# A nanobody against a ricin B lectin domain

Our starting design is a nanobody that rests its three binding loops and part of its framework against a ricin B lectin domain-containing protein from Paramarasmius palmivorus. Every structure and binding outcome here comes from computation, not from measurement.

The target, possibly one domain of the protein: MPLPTQYYKVSNGGLFLALASETPNTPLSLQQDDGSSQMKWHTENQAGGAYYYLFSFYDGSTRKLGATVTTALAPDADVVGGTASKQWVITHAPGAASDIYSIVINGYAVTNNNGLVQLEAFDSTASSVPANQQWSFTKWQ

The starting nanobody: EVQLVESGGGLVQAGESLRLSCAASGSTPNILIMGWYRQPPGKQREGVAAINREGHTAYAESVKGRFAISKANAKNTVYLQMNSLRPEDTAVYYCKVSRGQNQYWGQGTQVTVSS

This is the structural model for those sequences.
Amino acid sequence: MPLPTQYYKVSNGGLFLALASETPNTPLSLQQDDGSSQMKWHTENQAGGAYYYLFSFYDGSTRKLGATVTTALAPDADVVGGTASKQWVITHAPGAASDIYSIVINGYAVTNNNGLVQLEAFDSTASSVPANQQWSFTKWQ
Amino acid sequence: EVQLVESGGGLVQAGESLRLSCAASGSTPNILIMGWYRQPPGKQREGVAAINREGHTAYAESVKGRFAISKANAKNTVYLQMNSLRPEDTAVYYCKVSRGQNQYWGQGTQVTVSS
């Protein structure tokens, strides 16, 4: 079932996707849950779930910063904050709990590289998604 | 293009510190993000720390509080201060920079932490 447009916390390994600054090209980070708006992601369903925009509401008031990649799409590319979001394909991870999704653009998945948020190759033919490419979307409370 | 030279690796005892340096040369205007990765023996390369042009950082959870990334913009140099080293920090450490559409990697420096 596609994610509805909503505010979410987005996590992997018990750590939460965050954007600590409105400055363009700030790397996304993974942080302990502190309830801050830096971890508040507006996930915008487009074209019936065909793709999504991800926007951080850094100051809690506006859609300032989209999750994007400013280099070529390639392994180890950093996911950063920018003025626009990439068009992310967000689908349920096969074999995972119902709130677990992959986040993918052109064959590259958003990946938790030991606390850094980066792209790695995504195997769409695999029967399971690697644990570090599995993201929990929980409604922002 | 951009050439990266790492230095500062070596053999140290557990609990000691090392400081790694990575100097970028060549076509260095518009370096946006610099970072450190490591490859432990027999394992895949993993991220350690990253810093953007304005000084904002991201760290691997396993190194938070022990490692500090910093940079000197005038020198196009990124540093990794590694404190309270543990045997599990043993790895080849690689510098990476992102410039324009490209990513550039150093050749790596060995860090070995003995018990």

We number sequentially along each chain, without an antibody scheme. CDR2 lies along the target's loop from Ser21 to Pro27. CDR3 hydrogen-bonds to the target's backbone at Ala72, Pro75 and Asp76, and its Lys96 forms a salt bridge with target Asp78. The framework reaches target Leu15, Asn114 and Gln118. Each step edits the working design, our best nanobody so far.

## The CDR3 edge and position 58

We first model tyrosine in place of Gly100 and arginine in place of Gln103, which appears to impair binding severely. Gly100 only grazes target Thr70 and Thr71, while Gln103 hydrogen-bonds to the backbone of target Pro75. The variant has no reliable pose, so we cannot tell which edit is responsible.

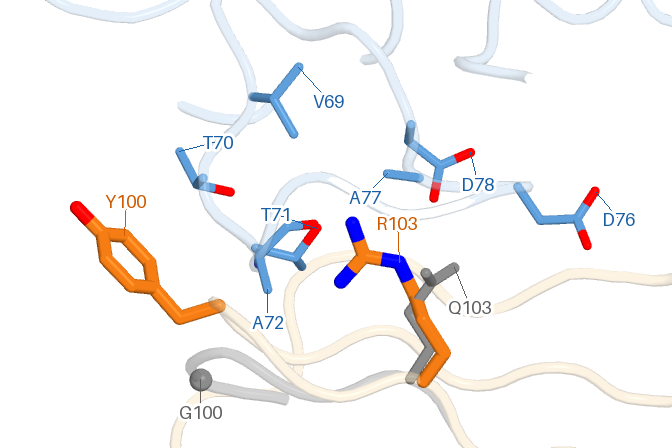
Arg103 and Tyr100 overlaid on the earlier pose near target Thr70, Thr71 and Asp76, with old side chains gray, new ones orange and target residues blue. Only one of the repeated predictions is pictured each time, with dashes for its possible hydrogen bonds; the text follows the consensus of the predictions, so the two can differ.

Serine in place of Ala58, aspartate in place of Gly100, leucine in place of Gln101 and methionine in place of Gln103 make for a worse predicted binder. Both glutamines hydrogen-bond to the target's backbone, which leucine and methionine side chains cannot do. That may matter, though the pose is again uncertain.

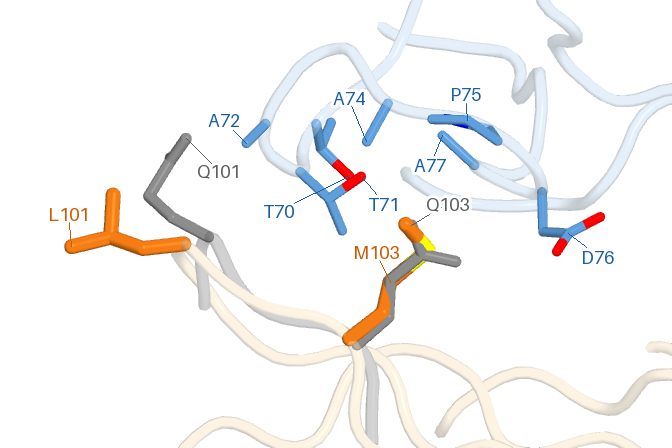
Met103 and Leu101 beside target Ala72, Pro75 and Asp76.

Serine in place of Ala58 with asparagine in place of Gln101 badly compromises predicted affinity. No dependable pose emerges. Perhaps a hydroxyl suits the neighborhood of target Pro27 and Leu116 poorly, or the shorter amide cannot reach target Ala72.

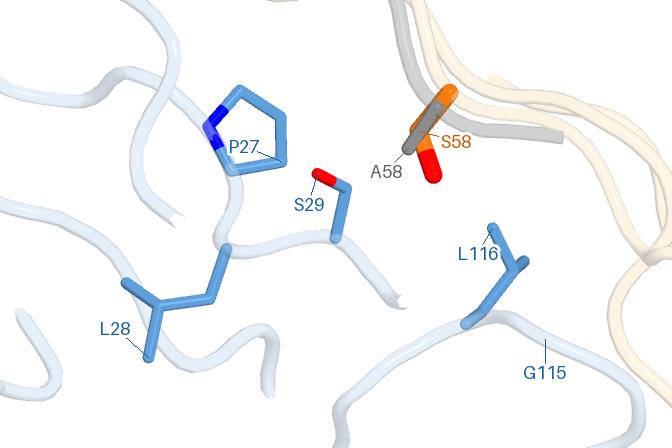
Ser58 overlaid on the earlier pose near target Pro27, Ser29 and Leu116.

## Around the target's Asp78

With leucine in place of Ala50 and arginine in place of Lys96, the nanobody is predicted to far outperform the working design. Ala50 has no lasting contact, whereas leucine packs against target Asp78 and Leu116. Arginine keeps lysine's salt bridge to target Asp78 and its hydrogen bond to the Asp76 backbone. Framework Glu46 leaves target Asn114, and Tyr37 stops packing against target Gln118. Filling a gap while preserving the charge pair plausibly outweighs those losses, and we carry both edits forward.

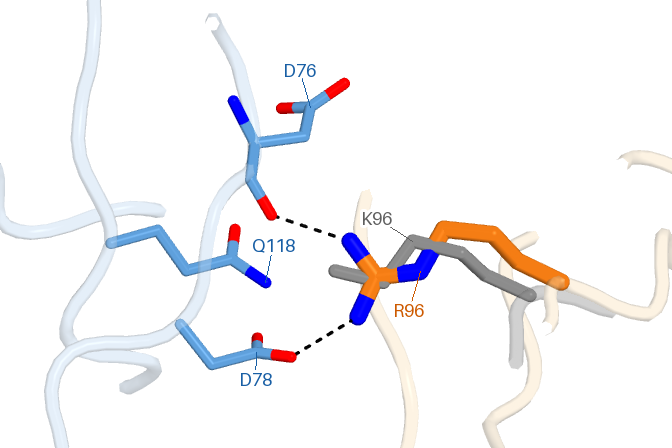
Arginine in place of Lys96, with target Asp76, Asp78 and Gln118.

For arginine in place of Leu50, threonine in place of Glu54, leucine in place of Arg96 and serine in place of Gly100, the prediction is a large loss of affinity. The pose becomes uncertain. Leucine cannot form the salt bridge, and a positive charge at 50 evidently does not rescue this combination.

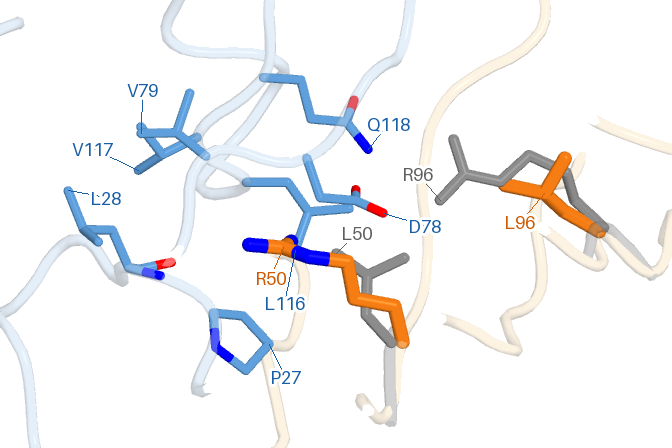
Arg50 and Leu96 overlaid on the earlier pose near target Asp78 and Leu116.

If we test glutamate in place of Leu50, serine in place of Arg96, aspartate in place of Ser98 and arginine in place of Gln103, the variant should come out far behind. We get no trustworthy pose. Removing the positive partner of target Asp78 while adding acids beside it probably causes repulsion.

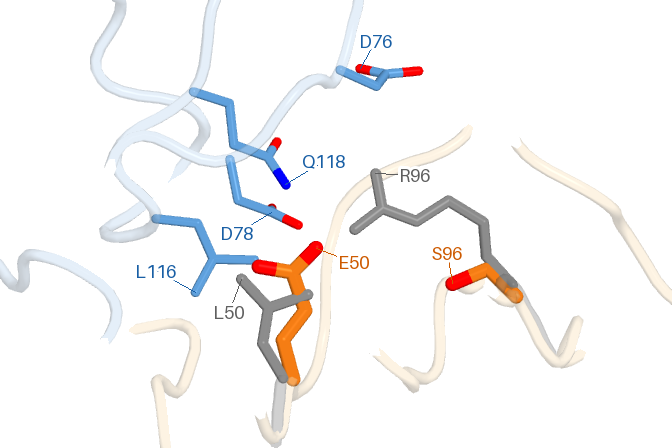
Glu50 and Ser96 overlaid on the earlier pose near target Asp76 and Asp78.

Next we model threonine in place of both Leu32 and Ile33, arginine in place of Tyr59 and alanine in place of Arg96, which appears to weaken binding greatly. Target Asp78 would lose its salt bridge and its packing against Ile33, a likely reason why no clear pose forms.

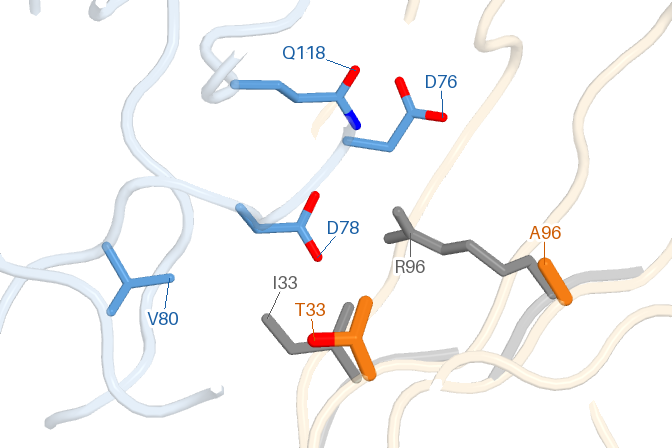
Thr33 and Ala96 overlaid on the earlier pose near target Asp78 and Val80.

## CDR1 and the neighboring loops

Leucine in place of Ile33, aspartate in place of Glu54, serine in place of Ala58 and asparagine in place of Gln101 make for a much worse predicted binder. Leu33 and Ser58 gain packing against target Pro27, and Asp54 still meets target Thr23, but Asn101 only brushes target Ala72, where glutamine packs. These contacts hardly explain so large a drop, though Ser58 and Asn101 have now fared poorly together twice.

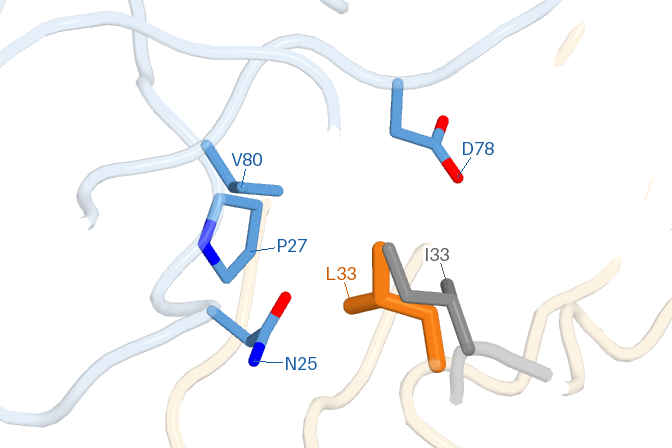
Leucine in place of Ile33, with target Pro27 and Asp78.

Asparagine in place of Leu32, phenylalanine in place of Ile33, arginine in place of Tyr59 and leucine in place of Gly100 sharply reduce predicted affinity. Of the old residues, only Ile33 packs firmly, against target Asp78. An aromatic ring may be too bulky there, but we lack a reliable pose to check.

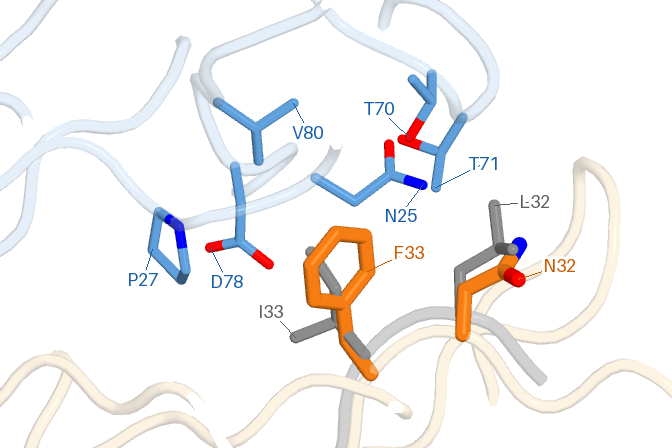
Phe33 and Asn32 near target Asn25, Pro27 and Asp78.

With asparagine in place of Leu32, leucine in place of Ile33, threonine in place of Ser98 and leucine in place of Gly100, the nanobody is predicted to perform like the working design. Asn32, Leu33 and Thr98 gain packing against target Asn25, Pro27 and Thr71 respectively, while Leu50 loses target Leu116. We keep none of these edits. Still, Asn32 and Leu100 are tolerated here, which points to Phe33 or Arg59 in the previous step.

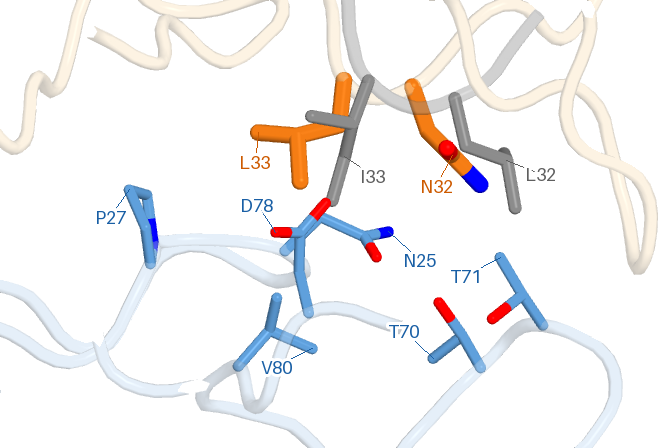
Leu33 and Asn32 near target Asn25, Pro27 and Asp78.

For methionine in place of Leu32, isoleucine in place of Arg96, arginine in place of Gly100 and asparagine in place of Gln101, we predict a steep loss of affinity. No pose is convincing. Isoleucine cannot pair with target Asp78, and an arginine farther along the loop apparently cannot compensate.

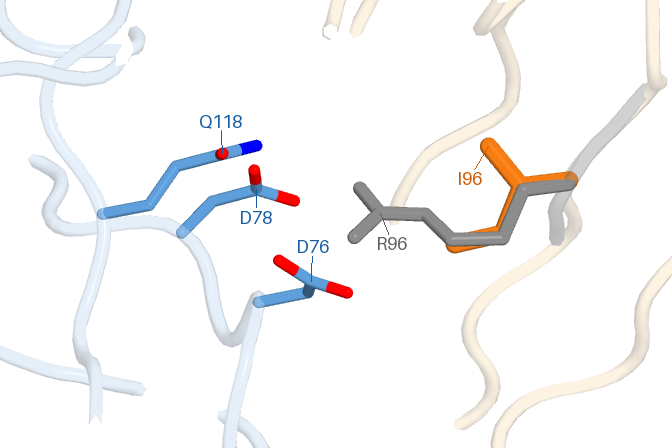
Ile96 overlaid on the earlier pose near target Asp76 and Asp78.

Phenylalanine in place of Ile33, serine in place of His56, methionine in place of Ala58 and asparagine in place of Gly100 should come out well behind the working design. The pose is unresolved. Serine may forfeit histidine's packing against target Ser21, Thr23 and Thr26, while the larger residues at 33 and 58 may crowd the interface.

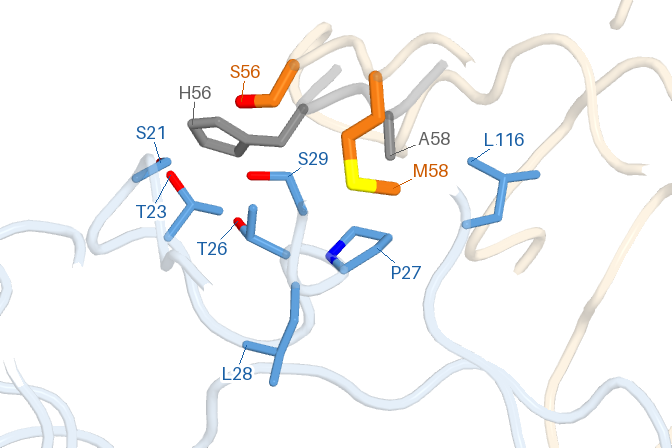
Met58 and Ser56 near target Ser21, Thr26 and Pro27.

## CDR3 along the target's Thr71 and Asp78

Here we model alanine in place of Leu32, asparagine in place of Ser98, threonine in place of Gly100 and asparagine in place of Gln103, which appears to impair binding. Asn98 gains a hydrogen bond to target Asp78, and Thr100 a backbone bond to target Ala72. However, the shorter Asn103 loses its bond to target Pro75, so reach at this position may matter more than those additions.

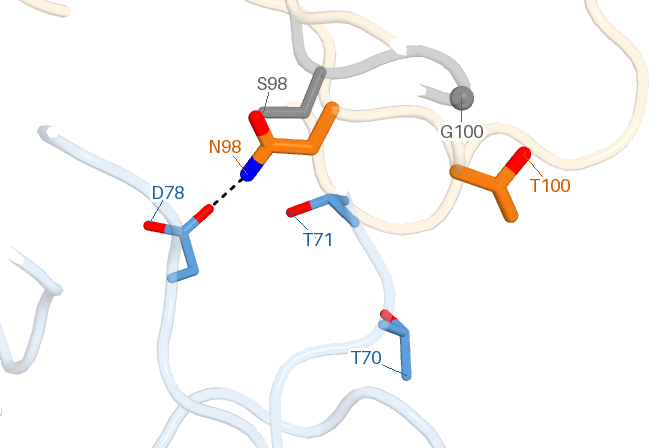
Asn98 and Thr100 beside target Thr70, Thr71 and Asp78.

Aspartate in place of Leu32 with lysine in place of Arg96 makes for a far worse predicted binder, without a dependable pose. Lysine forms the salt bridge in the starting design, so lost positive charge is not the explanation. Arginine's broader hydrogen-bonding group may fit better, or a new acid may be unwelcome near this acidic patch.

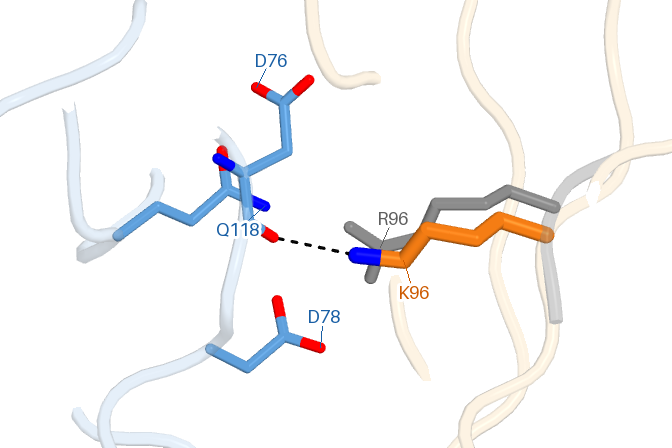
Lysine in place of Arg96, with target Asp76, Asp78 and Gln118.

Valine in place of Ala58, threonine in place of Ser98, glutamate in place of Gln101 and tyrosine in place of Gln103 boost predicted affinity. Valine packs against target Pro27, Ser29 and Leu116, more firmly than alanine touches this patch, although Leu50 loses Leu116. Tyrosine gives up the bond to target Pro75, but packs against target Thr71 and Ala77 and hydrogen-bonds to Thr71 and the Asp78 backbone. Glu101 packs against target Thr71 and makes a backbone bond to Ala72; Thr98 stays peripheral. Closer packing probably helps, and all four edits go forward.

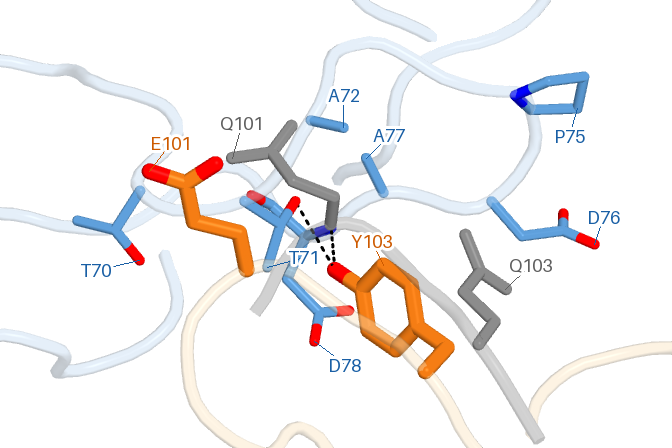
Tyr103 and Glu101 beside target Thr71, Ala72, Ala77 and Asp78.

With phenylalanine in place of Ile33, tryptophan in place of Gly100, threonine in place of Glu101 and aspartate in place of Tyr103, the nanobody is predicted to fall far short of the working design. We have no reliable pose, but aspartate would remove the ring's packing and bring negative charge toward target Asp76 and Asp78.

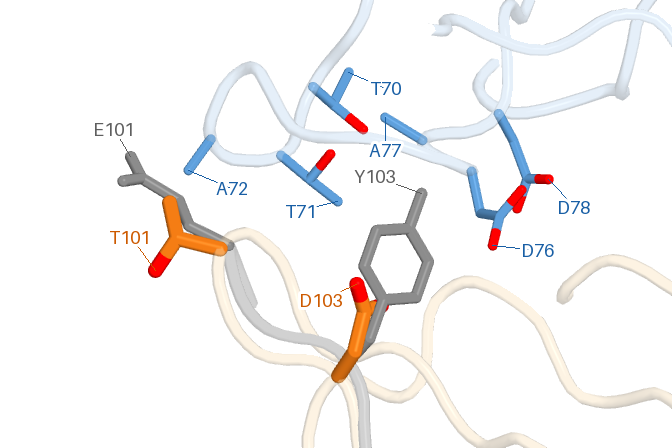
Asp103 and Thr101 overlaid on the earlier pose near target Thr71, Asp76 and Asp78.

## The target's Ser21 to Pro27 loop

For serine in place of Pro29, arginine in place of Leu32, aspartate in place of Glu54 and threonine in place of His56, the prediction is a gain of affinity. Asp54 adds hydrogen bonds to target Ser21 and Thr23, where glutamate only packs against Thr23. Thr56 keeps target Thr26 but leaves Ala20, and Arg32, like leucine, rests on target Asn25. Binder Ser29 makes no lasting contact, and Glu101 loses its backbone bond. The new hydrogen bonds may help, though they are absent when Asp54 appears earlier alongside His56. We keep all four edits.

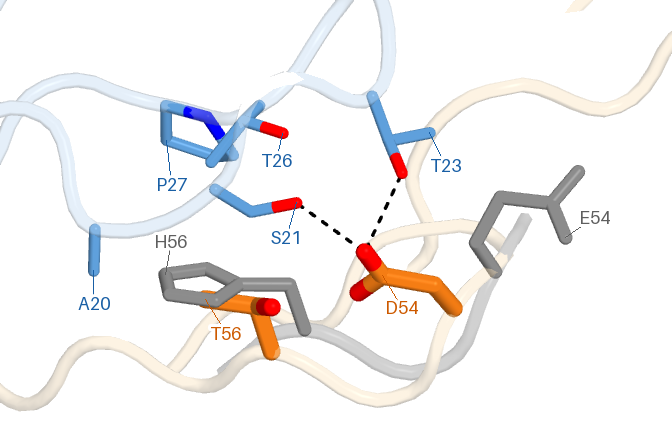
Thr56 and Asp54 beside target Ser21, Thr23 and Thr26.

## The whole interface

This working design is our best overall, with a confidently modeled interface and far better predicted binding than the start.

Its sequence: EVQLVESGGGLVQAGESLRLSCAASGSTSNIRIMGWYRQPPGKQREGVALINRDGTTVYAESVKGRFAISKANAKNTVYLQMNSLRPEDTAVYYCRVTRGENYYWGQGTQVTVSS

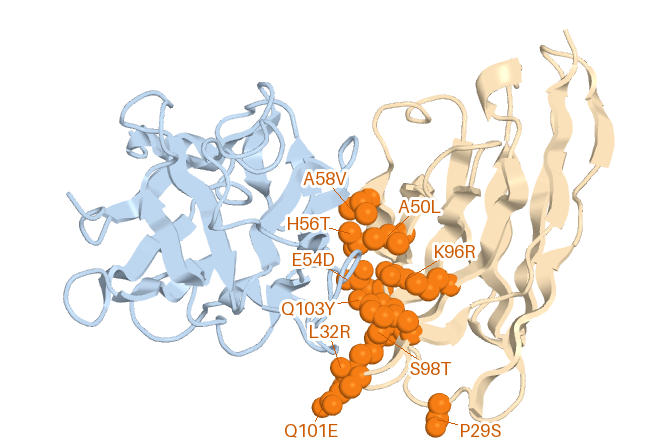
The final complex, with the target pale blue, the nanobody pale orange and side chains that differ from the start as orange spheres.

What does this target want? Because edits always come in groups, individual preferences remain inferences. The predictions favor arginine at binder position 96, paired with target Asp78, and tyrosine at 103, offering both packing and hydrogen bonds around target Thr71. They favor aliphatic side chains around target Pro27: isoleucine or leucine at 33, leucine at 50 and valine at 58. Short polar residues, Asn52, Asp54 and Thr56, suit the target's Ser21 to Thr26 stretch, while framework Tyr37, Glu61 and Ser62 hold target Gln118 and Asn114.

The predictions disfavor combinations that remove Arg96, put charge at 50, or add acids near target Asp78. Phenylalanine at 33, serine at 58, arginine at 59 and asparagine at 101 appear only in variants predicted to bind worse, and are best avoided.